A phenylalanine on a long target helix sat at the centre of this binding site, with binder side chains gathered around its ring. The target was a bacterial restriction endonuclease S subunit, and the binder an 84-residue helical minibinder. Nothing was measured at the bench: all structures and effects on binding were computed.

Target sequence: MTENEKYPVFQNSLTPMGYYNQSNVNANTPFIIVGGSAGEIGWSSSSYWAADDCIYFICEKSLMNRFLYHALYNQQHYFLSQVRRASIPRLSQDCIKKFQIPLPPLKVQNDIVEILDKFDTLANDLTNGIPAEIEARKKQYEYYRERLLSFIVKD

Starting binder: MKALKVFKRFLELMREDPEKAEEYEEEVLIEFDEENITKANPKSIILAFLMGRLAAKGGELDEEQMEKFYEFAKDIFDDDDDDQ

Predicted complex (target, then binder):
Amino acid sequence: MTENEKYPVFQNSLTPMGYYNQSNVNANTPFIIVGGSAGEIGWSSSSYWAADDCIYFICEKSLMNRFLYHALYNQQHYFLSQVRRASIPRLSQDCIKKFQIPLPPLKVQNDIVEILDKFDTLANDLTNGIPAEIEARKKQYEYYRERLLSFIVKD
Amino acid sequence: MKALKVFKRFLELMREDPEKAEEYEEEVLIEFDEENITKANPKSIILAFLMGRLAAKGGELDEEQMEKFYEFAKDIFDDDDDDQ
């Protein structure tokens, strides 16, 4: 709401650390937190400032930002399982670079995105918006990643 | 693979026995892998994502929830009855 400080600053969680009068990432750009709440997948409908523990993704023309968000979010438990603990939880960038997604044609990506956004709305309404259990997600996440996302469209 | 039939079975198992739903989902994902997915079939991707979202939410589905999720999927998968 503050006119001079309207851009959220993401540092170590999906909750903004504060607001700033500049942005360094365009709206509708998915990101992942790599320190603190490491492994959490985020989306901002406004331009934002990505600080040191907020890694954002620059997509080539063949990949929709929202499709990538859904693919990342579907793998959130995998990322959470890869968090190294020490004094501060951290996720290595090697884990992120290793991440693979299906890459269908853009029209198909858009159709999938529309379906997933509608499904998420329906699911949240029907379940009172309660967060899902971590354990169930973790097991499925690892299996799903190994089987489905090993599909790579090269060239 | 008939995506609507698979999703309906998954929903039934989620309501009756979530451990069996997980086993069934695993079988479906193995079939994905065997179908050689460098072509990334859109309905197979959607099916996997929908099952994953429901499994991740946890908890048991009641009858109304199952019906609503099935009707949603029916709009998406209804035309793959023969899948050819």

That ring, target Phe119, lay in a hydrophobic strip running from Val108 to Leu126, which binder helices 3 and 4 covered. Beside it, target His70, Tyr73, Asn74 and Asp120 formed a more polar flank. All replacements were made in the binder, and each design was compared with the baseline, the best design up to that point.

## Design 1: positions 37 and 72

This design changed isoleucine 37 to glutamine and phenylalanine 72 to isoleucine. Ile37, in helix 2, had no lasting partner, whereas Phe72, in helix 4, lay across target Ile115, Lys118, Phe119 and Leu122.

With these replacements, the modelled binder appeared to bind far less tightly. It could not be placed reliably. Losing the broad ring seemed the likelier cause, although the pair did not isolate it.

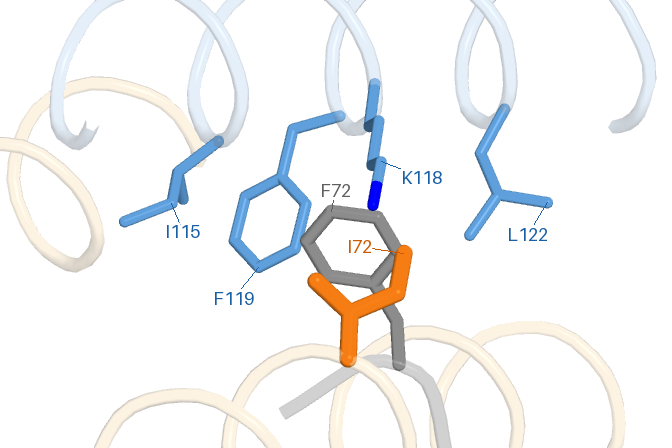
Binder phenylalanine 72 (old side chain, gray) to isoleucine (new, orange), with target Ile115, Lys118, Phe119 and Leu122 in blue. In every panel, a dashed line is a polar contact in that particular model; the text follows the consensus of the predictions, so the two can differ.

## Design 2: positions 37, 46 and 54

Isoleucine 37 to leucine came with isoleucine 46 to valine and leucine 54 to lysine. Ile37 was outside the interface, but in helix 3, Ile46 rested on target Ile112 and Ile115, and Leu54 on target Phe119.

According to the prediction, the binder became far worse at holding the target. No convincing complex emerged. Valine may have left a gap, and lysine may have brought charge onto a greasy surface.

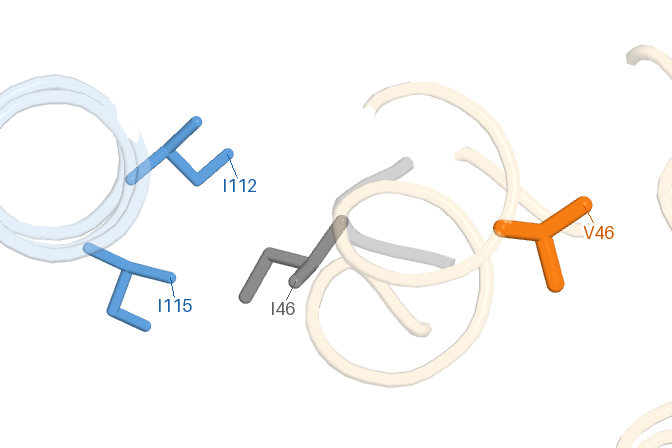
Binder isoleucine 46 to valine, overlaid on the baseline pose beside target Ile112 and Ile115.

## Design 3: positions 49 and 56

The replacements, both in helix 3, were phenylalanine 49 to lysine and alanine 56 to isoleucine. Phe49 touched target Asn74 and Leu116, while Ala56 lay against target Arg137 and hydrogen-bonded to it through its own backbone.

The pair made predicted binding far weaker, leaving no trustworthy pose. Burying a lysine near target Leu116 would plausibly be costly, though the bulkier isoleucine could also have contributed.

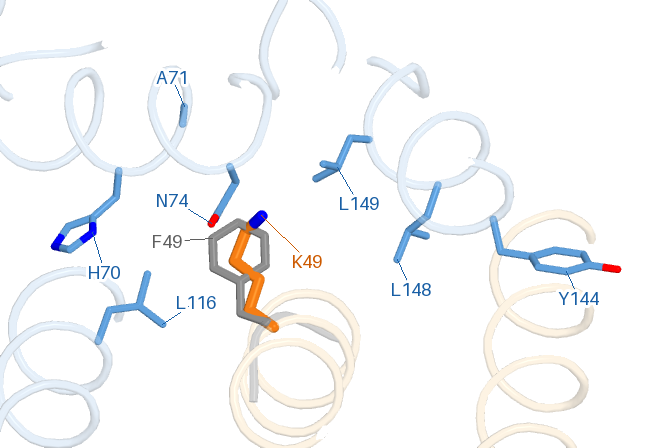
Binder phenylalanine 49 to lysine, with target residues including His70, Ala71, Asn74 and Leu116.

## Design 4: positions 32 and 68

Next came phenylalanine 32 to leucine and lysine 68 to tryptophan. Phe32, in helix 2, only grazed target Phe151, and Lys68, in helix 4, leaned on target Leu126.

The prediction suggested a less potent binder than the baseline. Its placement was uncertain, so no contacts could explain the loss.

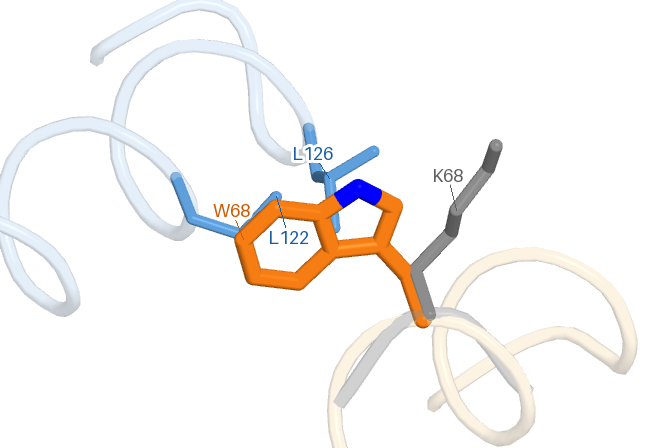
Binder lysine 68 to tryptophan, overlaid on the baseline pose beside target Leu122 and Leu126.

## Design 5: position 65

The sole replacement was glutamine 65 to phenylalanine, in helix 4. The glutamine had hydrogen-bonded to the backbone of target Leu126.

Under this replacement, computed affinity went down. The ring settled against that leucine and the binder shifted. Apparently, added hydrophobic surface did not repay the lost hydrogen bond.

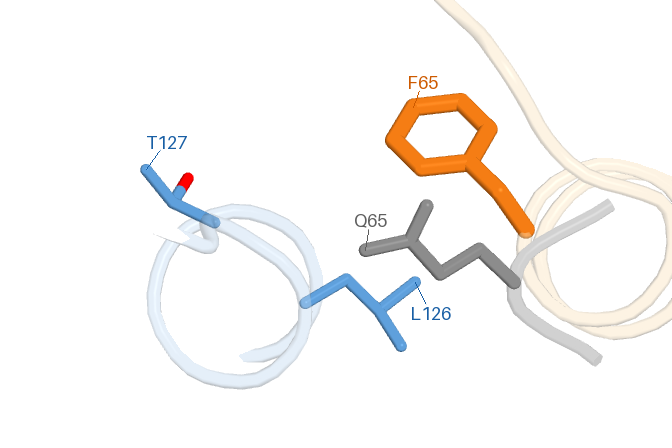
Binder glutamine 65 to phenylalanine, with target Leu126 and Thr127.

## Design 6: position 37

Isoleucine 37 to alanine trimmed a side chain that had no consistent contact with the target.

With alanine there, the binder was predicted to bind about as tightly. Ala37 also lacked a partner, though the pose moved and binder Gln65 gained packing against target Leu126. This tolerance suggested that the other replacements drove the losses in designs 1 and 2.

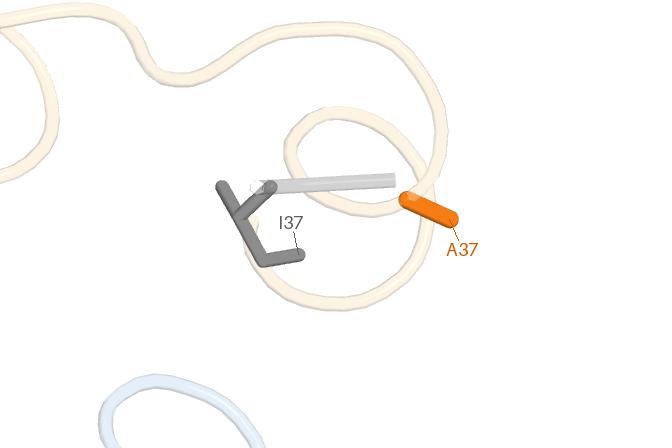
Binder isoleucine 37 to alanine, with the old binder overlaid on the new pose and no target residue near enough to draw.

## Design 7: positions 52 and 69

Glycine 52 to tyrosine was paired with phenylalanine 69 to serine. Gly52, in helix 3, made no regular contact, while Phe69, in helix 4, covered target Phe119, Leu122, Ala123 and Leu126.

By the prediction, this binder was far worse at holding the target, and it found no dependable pose. A small polar serine probably could not cover that patch, and tyrosine may have crowded the space around the former glycine.

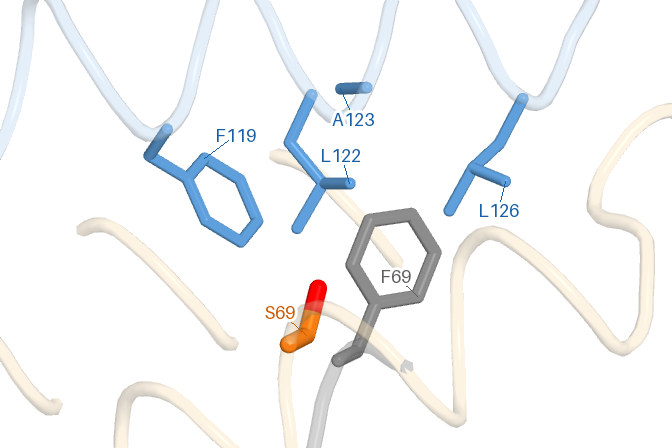
Binder phenylalanine 69 to serine, overlaid on the baseline pose with target Phe119, Leu122, Ala123 and Leu126.

## Design 8: positions 49 and 69

This design took phenylalanine 49 to isoleucine and phenylalanine 69 to leucine. The first ring had met target Asn74 and Leu116, and the second the patch from target Phe119 to Leu126.

The replacements made expected binding far weaker, and the complex could not be modelled with confidence. Both new residues were hydrophobic, so ring shape or reach probably mattered at one or both positions.

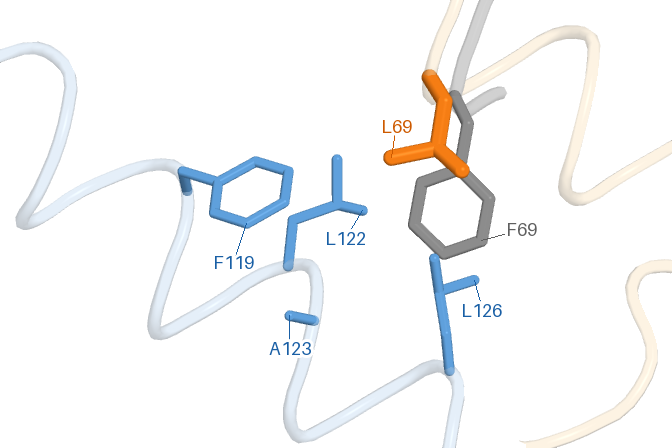
Binder phenylalanine 69 to leucine, with target Phe119, Leu122, Ala123 and Leu126.

## Design 9: positions 49 and 60

Phenylalanine 49 to tyrosine accompanied glutamate 60 to leucine. Phe49 sat against target Asn74 and Leu116, and Glu60 lay in a loop without a steady partner.

The prediction pointed to a more potent binder, and this became the baseline. In a shifted pose, Tyr49 kept the old contacts and also reached target His70 and Ala71, while Leu60 stayed unengaged. Tyrosine was the likelier contributor, since a ring with a polar tip suits the border between hydrophobic and polar surfaces, but it was not tested alone.

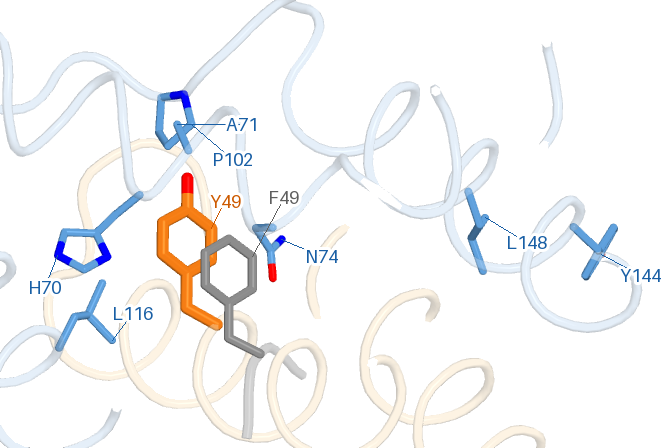
Binder phenylalanine 49 to tyrosine, with target residues including His70, Ala71, Asn74 and Leu116.

## Design 10: positions 50 and 72

The replacements were leucine 50 to methionine and phenylalanine 72 to leucine. Leu50, in helix 3, touched target Phe119, and Phe72 spanned target Ile115, Lys118, Phe119 and Leu122.

Under this pair, predicted affinity fell steeply. The binder moved, with Met50 still on target Phe119, but Leu72 lost target Ile115 and Lys118. That shorter reach was the most plausible cause.

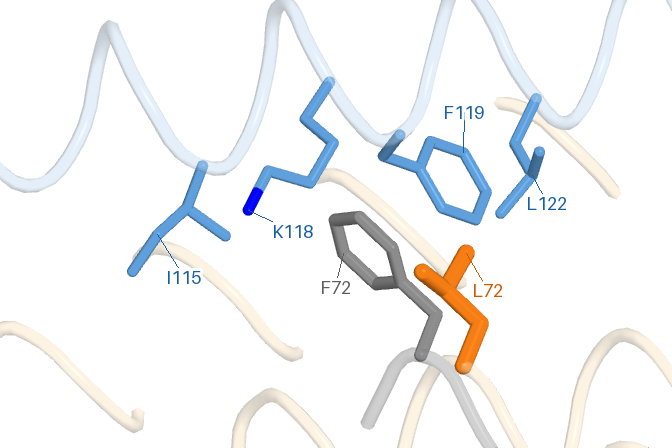
Binder phenylalanine 72 to leucine, with target Ile115, Lys118, Phe119 and Leu122.

## Design 11: position 53

Arginine 53 to isoleucine was made alone. From helix 3, the arginine hydrogen-bonded to target His70, lay against target Tyr73 and Phe119, and formed a salt bridge with target Asp120.

With isoleucine, the modelled binder appeared to bind more tightly, and the replacement was kept. The pose adjusted, Ile53 rested on target Phe119, and binder Phe7, from helix 1, joined it there. Perhaps arginine's polar bonds had not repaid the cost of stripping water from its charge, and a compact hydrophobic residue seated better.

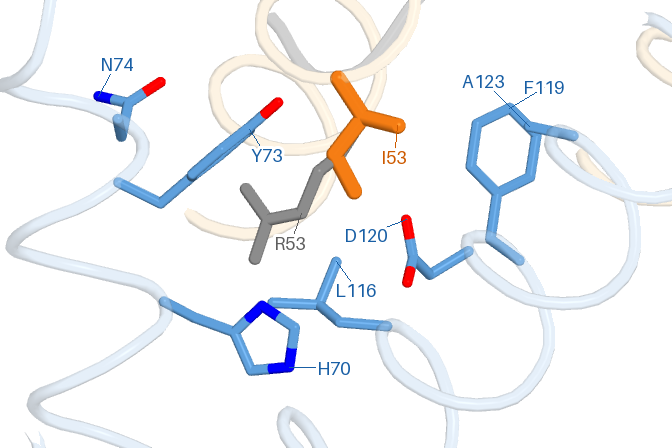
Binder arginine 53 to isoleucine, with target residues including His70, Tyr73, Phe119 and Asp120.

## Design 12: positions 26, 50 and 54

This design combined glutamate 26 to tryptophan, leucine 50 to arginine and leucine 54 to lysine. Glu26, in helix 2, just brushed target Arg147. Both leucines touched target Phe119, and Leu50 also met target Leu116.

According to the prediction, the set made the binder far worse at holding the target. No credible pose remained. As in design 2, charge beside the central ring was a likely culprit, though tryptophan's share was unknown.

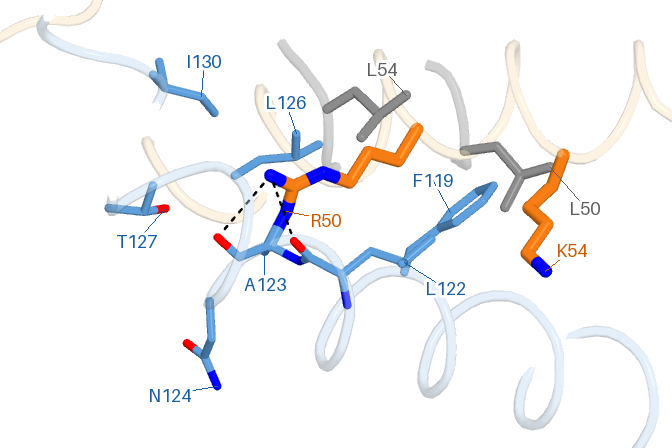
Binder leucine 50 to arginine and leucine 54 to lysine, with target residues including Phe119, Leu122 and Ala123.

## Design 13: positions 23 and 56

Glutamate 23 to valine came with alanine 56 to asparagine. Glu23, in helix 2, had no persistent contact, and Ala56 by now lay against target Tyr73.

The pair made computed binding stronger, and both were carried forward. Asn56 stayed against that tyrosine and added a hydrogen bond to its backbone, while Val23 found no partner. The new bond offered a reasonable explanation, though its effect was not isolated.

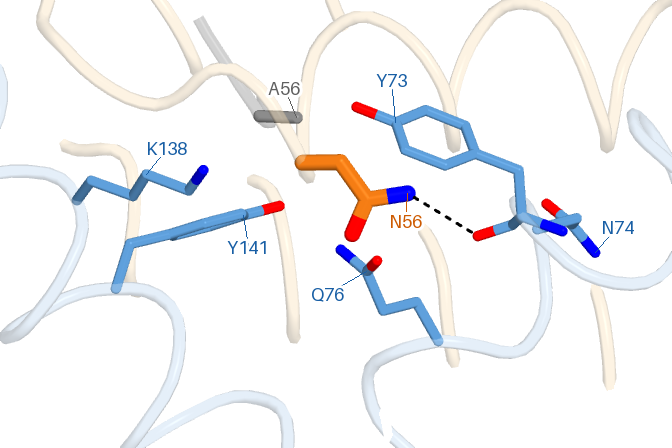
Binder alanine 56 to asparagine, with target residues including Tyr73, Asn74 and Gln76.

## Design 14: positions 22, 29 and 50

The replacements were glutamate 22 to leucine, leucine 29 to glutamine and leucine 50 to methionine. The first two, in helix 2, had no stable contacts, while Leu50 touched target Leu116 and Phe119.

Together they were predicted to render the binder more potent, and all three entered the baseline. Gln29 hydrogen-bonded to target Asn74, Met50 kept only target Phe119, and Leu22 remained unengaged. The amide may have supplied the gain. Methionine's presence here also pointed to the loss of Phe72 as the trouble in design 10.

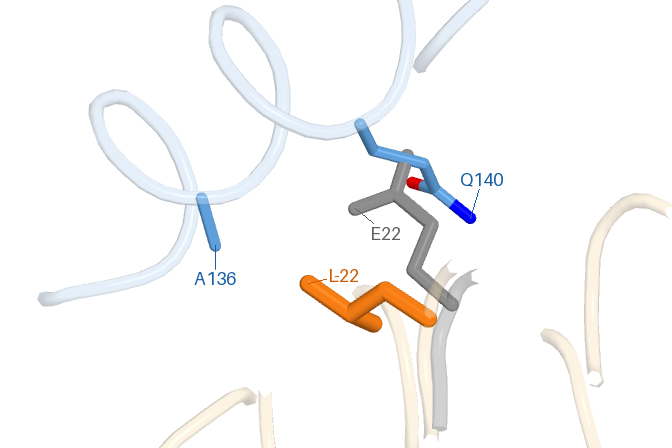
Binder glutamate 22 to leucine, with the old binder overlaid on the new pose near target Ala136 and Gln140.

## Design 15: positions 37 and 62

Isoleucine 37 to valine was paired with aspartate 62 to threonine. Ile37 now skimmed target Gln100, and Asp62, in a loop, had no regular partner.

Under these replacements, predicted affinity held roughly steady, and the baseline stood. Neither new residue engaged the target consistently, as befitted peripheral positions.

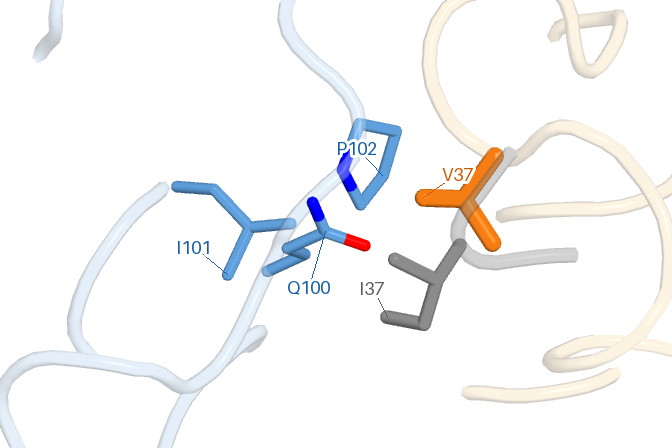
Binder isoleucine 37 to valine, with target Gln100, Ile101 and Pro102.

## Design 16: positions 57 and 72

This design changed lysine 57 to tyrosine and phenylalanine 72 to isoleucine. Lys57, in helix 3, met the target through a salt bridge to Asp120, a hydrogen bond to Asn124 and packing against Ala123. Phe72 still covered its patch from target Ile115 to Leu122.

With both replaced, the binder was expected to bind less tightly. Tyr57 lay on target Ala123 and Thr127 without the polar bonds, and Ile72, like leucine earlier, lost target Ile115 and Lys118. Either loss could have been responsible.

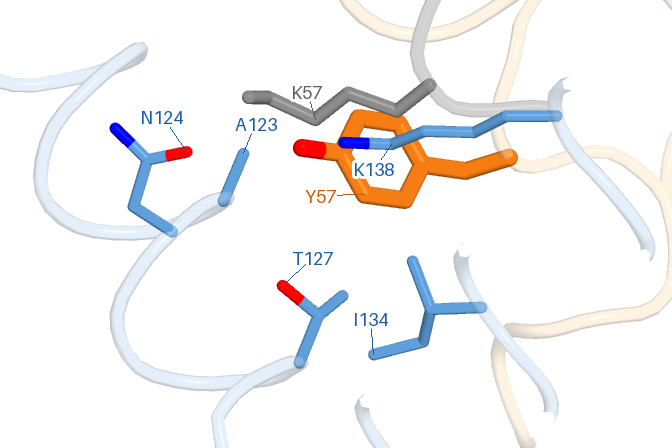
Binder lysine 57 to tyrosine, with the old binder overlaid on the new pose near target residues including Ala123, Asn124 and Thr127.

## Design 17: positions 48, 62 and 79

Alanine 48 to leucine came with aspartate 62 to threonine and aspartate 79 to glycine. Ala48, in helix 3, scarcely reached target Asn74, and neither the loop's Asp62 nor Asp79 in helix 4 held a contact.

The prediction left the binder about as good at holding the target, and nothing was carried forward. Leu48 still only grazed target Asn74, and the other two stayed unengaged. Binder Asn56 gained a hydrogen bond to target Gln76, and Lys57 gained packing against target Asn124, without evident benefit.

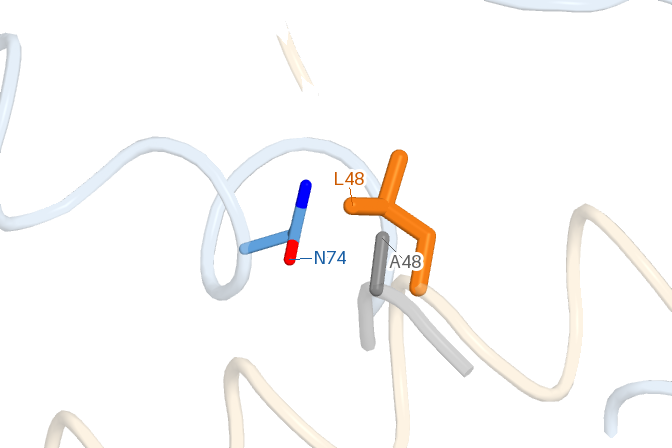
Binder alanine 48 to leucine, beside target Asn74.

## What the predictions favored

Design 14 was the best overall, predicted to bind far better than the start. It carried Leu22, Val23, Gln29, Tyr49, Met50, Ile53, Asn56 and Leu60, and its interface was modelled with confidence.

Final binder: MKALKVFKRFLELMREDPEKALVYEEEVQIEFDEENITKANPKSIILAYMMGILANKGGLLDEEQMEKFYEFAKDIFDDDDDDQ

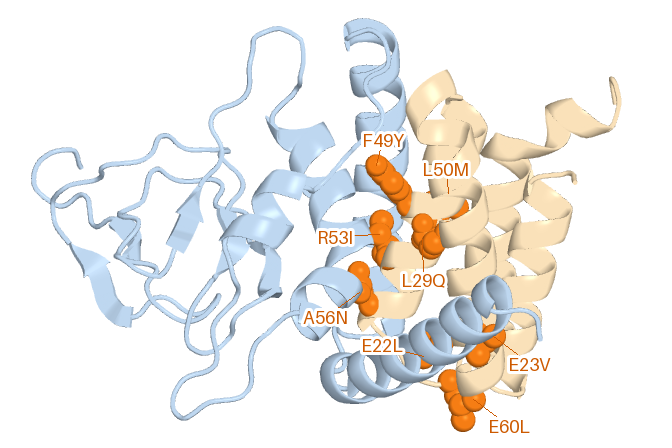
The final complex, with the target pale blue, the binder pale orange and side chains that differ from the start as orange spheres.

The predictions favored an unbroken hydrophobic face around target Phe119. On the binder, that meant broad rings at 69 and 72 and uncharged, hydrophobic side chains at 50, 53 and 54, joined by Phe7. Binder Pro42, Ile45, Ile46 and Ile76 extended the face toward target Val108, Ile112 and Ile115, though they were little tested.

At the border, the favored binder had tyrosine at 49, and around the rim it had polar residues with specific partners: Gln29 for target Asn74, Asn56 for the backbone of target Tyr73, Lys57 for target Asp120 and Asn124, and Gln65 for the backbone of target Leu126. Among these core and rim preferences, only those at 53 and 65 were isolated by single replacements.

Binder positions 37, 48, 62 and 79 tolerated some change. The predictions argued against shrinking the rings at 49, 69 or 72, putting positive charge at 49, 50 or 54, and trading the rim residues at 57, 65 or 68 for aromatic bulk.